Mutational analysis of a minibinder designed against Drosophila acylphosphatase

The target was Drosophila acylphosphatase, and the starting design was a 77-residue minibinder.

Target sequence: MGIPDIRLLVTLDFEVYGHVQGLNLTKDTRDRCTKAGITGWVKNSKQGTIVGKMQGPKEEVDKMITWLSTEGSPGCQIDRCEVRNQGNLSRLDYKDFAIRF

Starting binder sequence: DDGSKNISELEMFQLANGKLSELVPPESTKAQQMAFDFMVDFMKMVKAAKAAGKTKRDAKKLLKKEIKKFKKKLAAQ

Co-folded model of the target and the binder:
Amino acid sequence: MGIPDIRLLVTLDFEVYGHVQGLNLTKDTRDRCTKAGITGWVKNSKQGTIVGKMQGPKEEVDKMITWLSTEGSPGCQIDRCEVRNQGNLSRLDYKDFAIRF
Amino acid sequence: DDGSKNISELEMFQLANGKLSELVPPESTKAQQMAFDFMVDFMKMVKAAKAAGKTKRDAKKLLKKEIKKFKKKLAAQ
Repeated sequence: MGIPDIRLLVTLDFEVYGHVQGLNLTKDTRDRCTKAGITGWVKNSKQGTIVGKMQGPKEEVDKMITWLSTEGSPGCQIDRCEVRNQGNLSRLDYKDFAIRF
Repeated sequence: DDGSKNISELEMFQLANGKLSELVPPESTKAQQMAFDFMVDFMKMVKAAKAAGKTKRDAKKLLKKEIKKFKKKLAAQ
């Protein structure tokens, strides 16, 4: 692209409800976010959900939220994806995307 | 007794995940990587135990043993 990159960086917290643990969802989330230049983390919560934080270009974060809200990894049954604390960033707070415990 | 119940991979995953969550600091990259490696190895053992016809009780004993080893590794850091 010859146009200056003016994409906004966004930050958000997310929580995915449904039959979502014990599958590859955290691994697939990490792999997809890494490829997309999204940083942050994802983990399996005690409540049976997948929770995490994403920071990156708005376009890529929006795509990830759509995937988490509708599809997820093979075998997942997504009930919903909640987004919290959405905001803009001037720089990323993380250098990679990691699975946490 | 109701006999040995079949191993549930999801149940064992959730039990192990809970133990690791209590042990590793959320911001320690090294401890978090160790926990990830533990989970990969442990779930391989769970699958092998299930394939061998082991019981849920056997899998829980296995978890206790492996968590003790993990705690020692973590403390040696």

The target site comprised helical residues Leu23 and Lys27, strand residues Lys43, Asn44 and Gly48, and loop residues Gln21, Gly22, Ile99, Arg100 and the C-terminal Phe101. The binder faced it with two helices and their connecting loop. All structures and mutational effects were computed, not measured. Each step mutated the best binder so far, termed the parent, and was compared with it.

Step 1. G3N changed a loop glycine with no steady target contact, and S21V changed a helix 1 serine that grazed target Phe101. Together they produced tighter predicted binding, and both were carried forward. Asn3 made no steady contact, while Val21 packed on Phe101. Binder Phe13 and Met39 gained packing on target Leu23, and Phe36 on target Lys27, although contacts with target Gln21 and a hydrogen bond to target Arg100 were lost. Neither mutation could be credited alone.

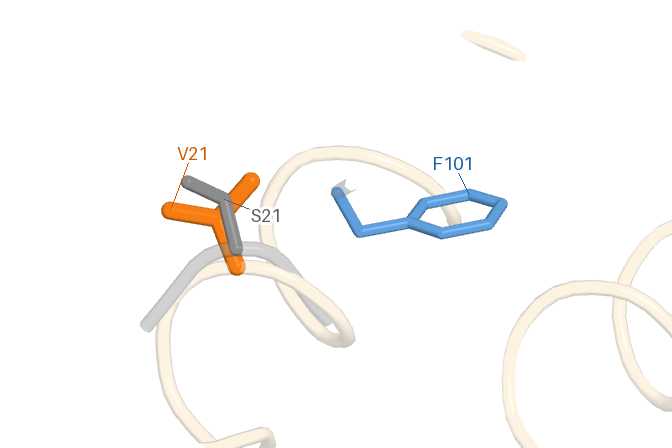
S21V beside target Phe101, with the old side chain in gray, the new one in orange and the target in blue. Each close-up shows one of several predicted models, with close polar atoms joined by dashes; the text counts only contacts that most of the models share.

Step 2. F36I replaced a helix 2 phenylalanine that packed on target Lys27 and Ile99. The variant's predicted affinity decreased sharply, and the parent was kept. Ile36 packed on Ile99 and Phe101 but not Lys27, and binder Met43 lost contact with target Leu23. A shorter, β-branched side chain may have fitted this helical position poorly.

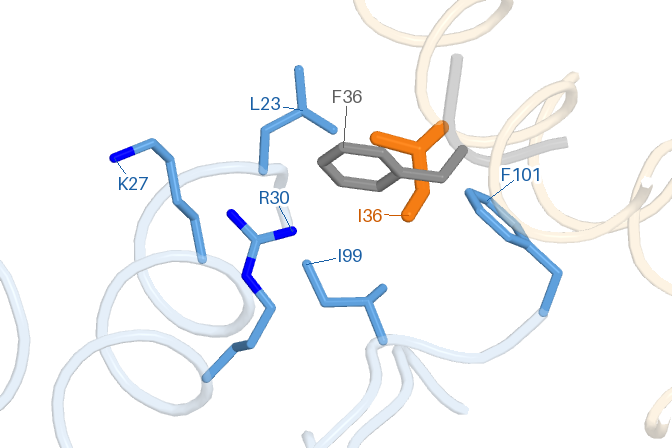
F36I with target Leu23, Lys27, Arg30, Ile99 and Phe101.

Step 3. Q32F replaced a helix 2 glutamine that hydrogen-bonded to the backbone of target Phe101. It was expected to weaken binding greatly and was discarded. No reliable complex was modelled. A phenyl ring cannot supply that hydrogen bond, and its bulk may have added to the cost.

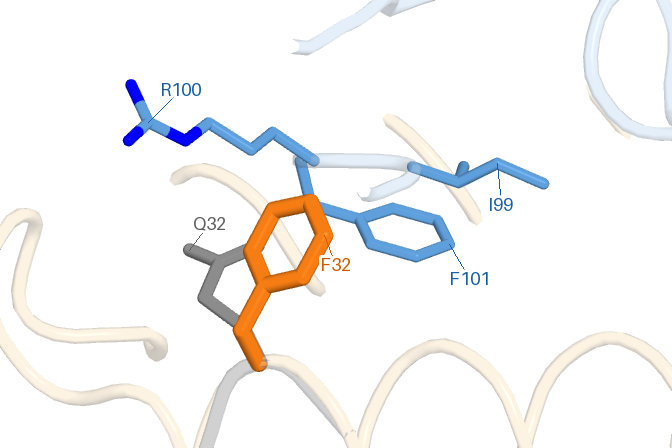
Q32F laid onto the parent's pose, with target Ile99, Arg100 and Phe101.

Step 4. L20H changed a helix 1 leucine that packed on target Phe101. Much weaker binding was computed, and the parent was retained. The variant had no dependable docked position, suggesting that the polar imidazole was a poor substitute for an aliphatic side chain against the target's ring.

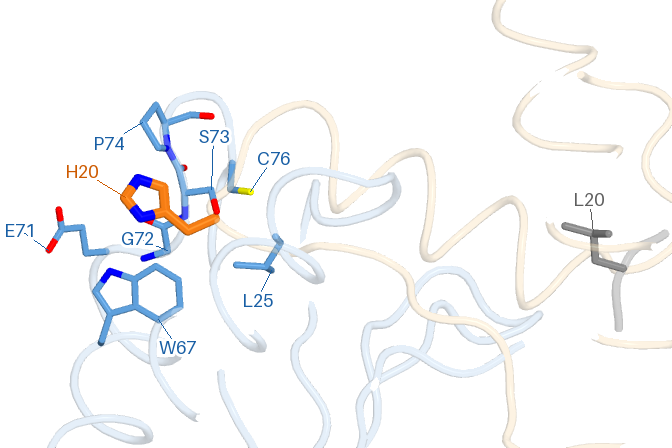
L20H laid onto the parent's pose, with target Leu25, Trp67, Glu71 and Pro74 among the residues drawn.

Step 5. N17L replaced a helix 1 asparagine that lightly touched target Asn44 and Phe101. It worsened predicted binding substantially and was dropped. Leu17 packed on both residues, and binder Phe36 gained contact with Phe101, so added packing was no guarantee of improvement. In the starting design Asn17 had hydrogen-bonded to the Asn44 backbone, and leucine may have covered that polar group without satisfying it.

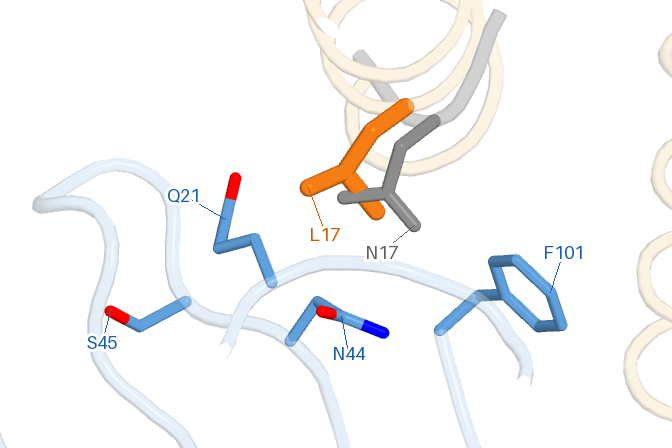
N17L with target Gln21, Asn44, Ser45 and Phe101.

Step 6. N17W altered the same asparagine near target Asn44 and Phe101, while F36N removed the ring that lay against target Lys27 and Ile99. The pair produced far weaker predicted binding, and the parent stood. The model could not place the binder with confidence. Crowding at position 17, lost hydrophobic surface at position 36, or both could have been responsible.

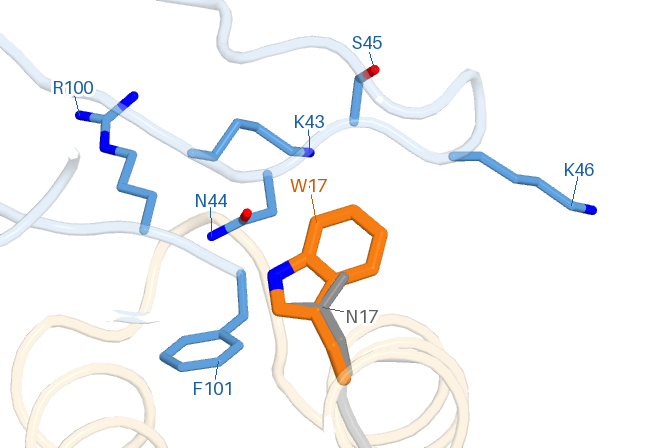
N17W laid onto the parent's pose, with target Lys43, Asn44, Ser45, Lys46, Arg100 and Phe101.

Step 7. Q32I replaced the glutamine bonded to the target's Phe101 backbone. The variant's computed affinity fell steeply, and it was not kept. Its binding mode was uncertain. Since isoleucine is smaller than phenylalanine, loss of the polar amide seemed a likelier shared cause than bulk alone.

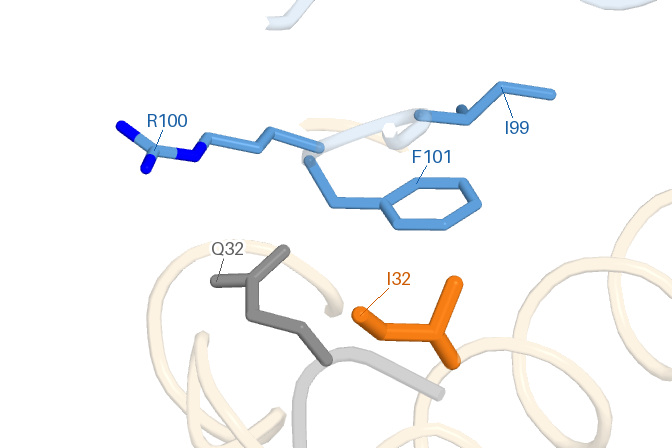
Q32I with target Ile99, Arg100 and Phe101.

Step 8. Q32W changed that glutamine, the partner of target Phe101, and F36L changed the phenylalanine on target Lys27 and Ile99. The combination was expected to weaken binding severely and was rejected. No credible pose emerged. The result resembled the earlier substitutions at position 32, but the contribution of Leu36 could not be separated.

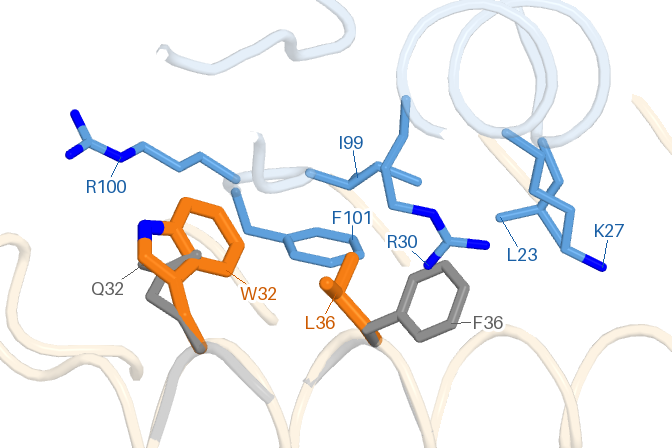
Q32W and F36L laid onto the parent's pose, with target Leu23, Lys27, Arg30 and Ile99 to Phe101.

Step 9. N17F put an aromatic ring in place of the asparagine bordering target Asn44 and Phe101. Far weaker binding was computed, leaving the parent unchanged. The complex was not reliably modelled. Together with N17L, this suggested that the position needed a small polar side chain despite its sparse contacts in the parent.

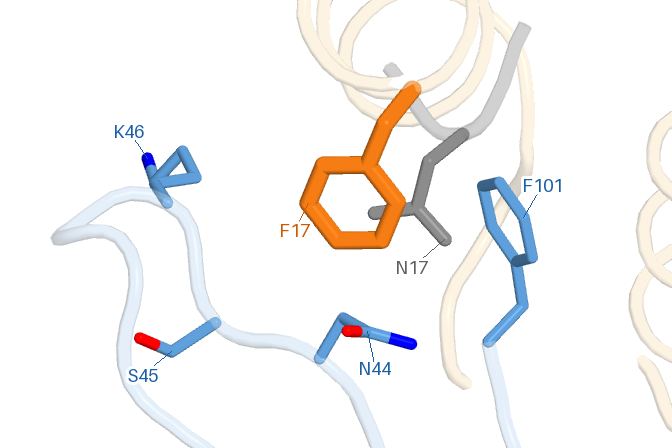
N17F with target Asn44, Ser45, Lys46 and Phe101.

Step 10. Q32N shortened the side chain bonded to the target's Phe101 backbone by one methylene. It improved predicted binding and was carried forward. Asn32 kept the hydrogen bond and packed on target Arg100. The backbone of binder Pro26 regained its hydrogen bond to Arg100, and binder Phe36 added packing on target Leu23 and Phe101. The shorter amide probably let the binder sit more snugly against the target's C-terminus.

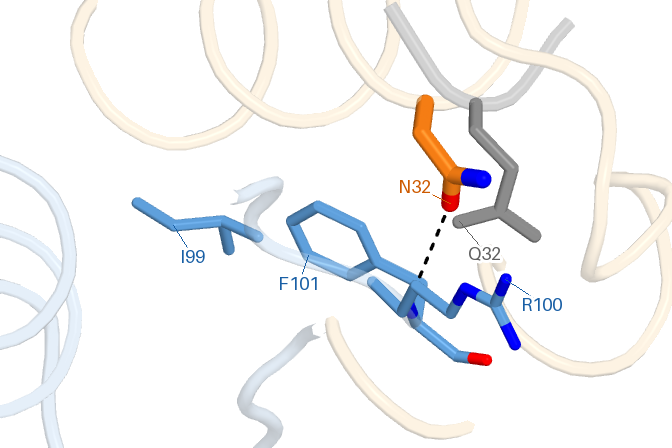
Q32N with target Ile99, Arg100 and Phe101.

Step 11. N32K replaced the new asparagine, which packed on target Arg100 and bonded to the Phe101 backbone. It produced much weaker predicted binding and was discarded. No well-defined complex was obtained. Lysine can donate hydrogen bonds, but its length and its positive charge near Arg100 probably made it unsuitable.

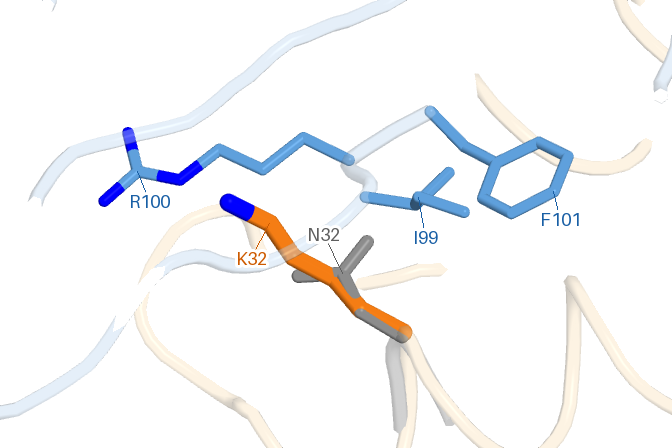
N32K laid onto the parent's pose, with target Ile99, Arg100 and Phe101.

Step 12. V21S restored the original serine in place of the valine packed on target Phe101. The variant's predicted affinity increased, and it became the parent. Ser21 now hydrogen-bonded to the Phe101 backbone, while binder Met43 lost its packing on target Leu23. The new bond may have outweighed the lost packing. Valine was thus not favored alongside Asn32, although this did not establish its role in step 1.

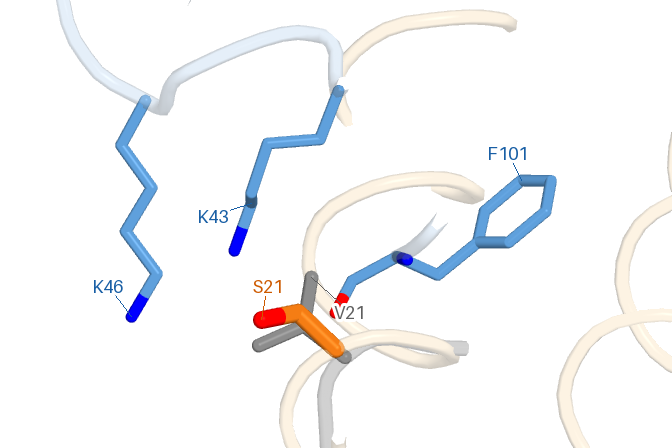
V21S with target Lys43, Lys46 and Phe101.

Step 13. E27Q neutralized a loop glutamate that made only glancing contact with target Arg100. It was expected to leave binding essentially as it was, and the parent was kept. Gln27 touched Arg100 just as lightly, suggesting that the negative charge had contributed little.

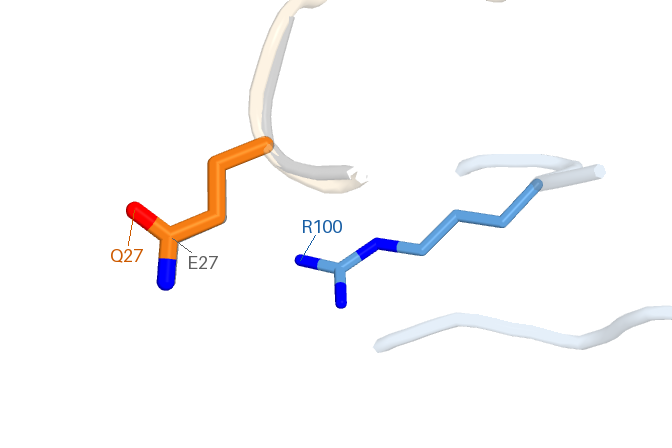
E27Q beside target Arg100.

Step 14. K5P changed a loop lysine with no steady target contact, and Q14R changed a helix 1 glutamine that brushed target Gln21 and Gly48. Computed binding was about the same, and neither was adopted. Pro5 formed no lasting contact. Arg14 hydrogen-bonded to the backbone of target Lys46, with no evident net benefit.

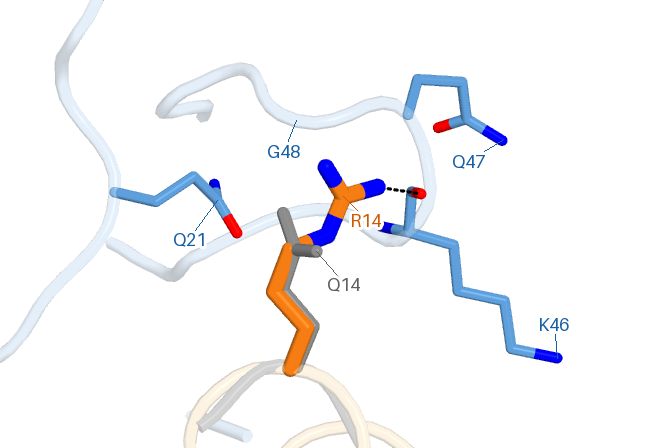
Q14R with target Gln21, Lys46, Gln47 and Gly48.

Step 15. N32F exchanged the asparagine contacting target Arg100 and Phe101 for an aromatic residue. It worsened predicted binding markedly and was dropped. As in step 3, the pose was unreliable, again pointing to a need for an amide at this position.

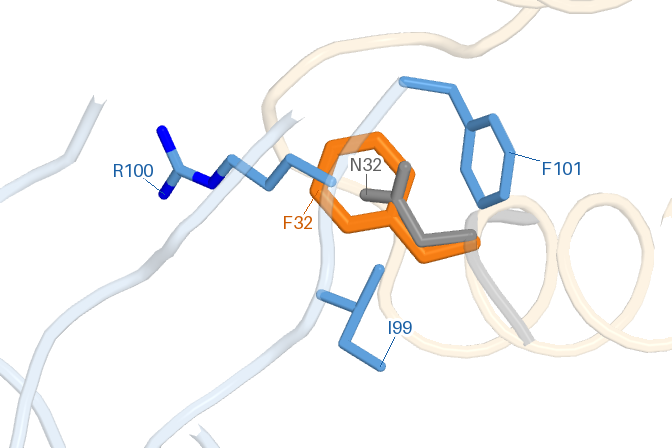
N32F laid onto the parent's pose, with target Ile99, Arg100 and Phe101.

Step 16. S21M replaced the serine bonded to the target's Phe101 backbone. It produced little change in predicted binding, and the parent was retained. Met21 packed on target Ser45, Lys46 and Phe101. This broader packing may have compensated for the hydrogen bond in a way that the shorter valine could not.

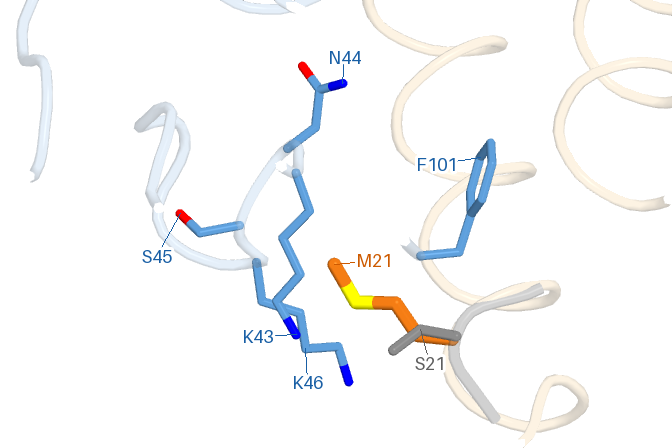
S21M with target Lys43, Asn44, Ser45, Lys46 and Phe101.

Step 17. F13W enlarged a helix 1 ring that packed on target Gly22, Leu23 and Asn44, and F36R replaced the ring on target Leu23, Ile99 and Phe101. The variant's predicted affinity decreased greatly, and it was rejected. Trp13 packed on target Gln21 and Asn44. Arg36 bonded to the Ile99 backbone and packed on Phe101, but lay near the like-charged target Arg30. Binder Met39 lost its packing on Leu23 and Phe101. New hydrogen bonds to target Gln21 and Lys43 and a salt bridge to target Lys46 apparently did not offset the repulsion and lost packing, though neither mutation was tested alone.

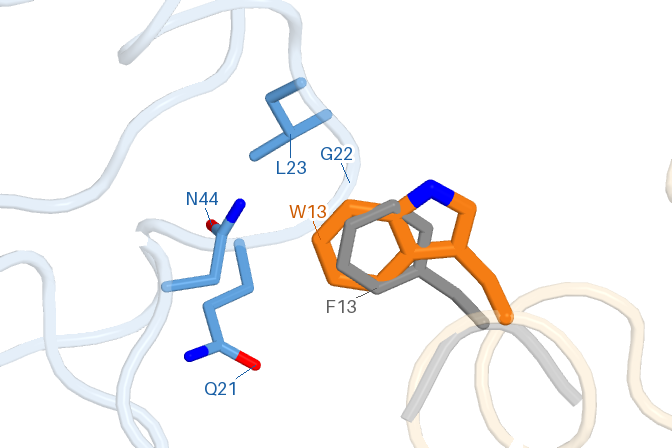
F13W with target Gln21, Gly22, Leu23 and Asn44.

Step 18. Q14R alone replaced the glutamine skirting target Gln21 and Gly48. It was expected to leave binding roughly unaltered, and the parent stayed. Arg14 again bonded to the target's Lys46 backbone. A bond at the interface edge may have gained little over hydration, and comparison with step 14 suggested that K5P was also neutral.

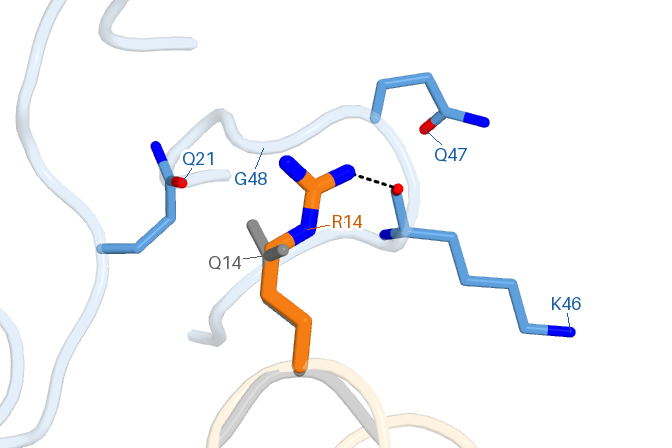
Q14R with target Gln21, Lys46, Gln47 and Gly48.

Step 19. Q14M changed the glutamine near target Gln21 and Gly48, and F36L changed the phenylalanine on target Leu23, Ile99 and Phe101. Similar binding was computed, and the parent was kept. Met14 and binder Leu10 packed on Gln21, and Leu36 preserved the ring's contacts. Leucine suits helices better than isoleucine, which may explain the contrast with step 2, but the parent differed and Met14 could have masked a cost.

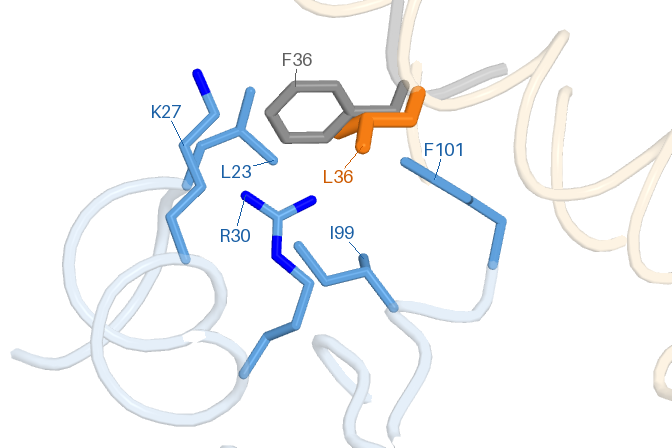
F36L with target Leu23, Lys27, Arg30, Ile99 and Phe101.

The best design was that of step 12, which differed from the start only by G3N and Q32N. It had a confidently modelled interface and was predicted to bind far better than the starting design. The contacts did not explain any contribution from Asn3.

Final binder sequence: DDNSKNISELEMFQLANGKLSELVPPESTKANQMAFDFMVDFMKMVKAAKAAGKTKRDAKKLLKKEIKKFKKKLAAQ

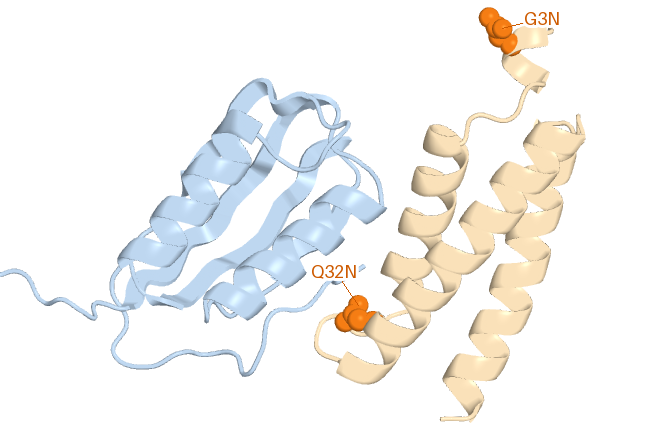
The final complex, with the target in pale blue, the binder in pale orange and the side chains that differ from the start as orange spheres.

Overall, the predictions favored a binder that surrounded target Phe101 with nonpolar side chains and met nearby backbone groups with small polar ones. Binder Leu20, Ala35, Phe36 and Met39 packed on Phe101, while Phe13, Phe36 and Met39 covered target Leu23. Position 36 suited phenylalanine, or possibly leucine. Asparagine was preferred at position 17, where it bonded to the target's Asn44 backbone, and at position 32, where it bonded to the Phe101 backbone beside the contact between binder Pro26 and target Arg100. Position 21 accepted serine or methionine more readily than valine, and positions 5, 14 and 27 tolerated the changes tried. The predictions argued against hydrophobic residues at positions 17 and 32, histidine at 20, isoleucine at 36, and probably positive charge near target Arg100 or Arg30.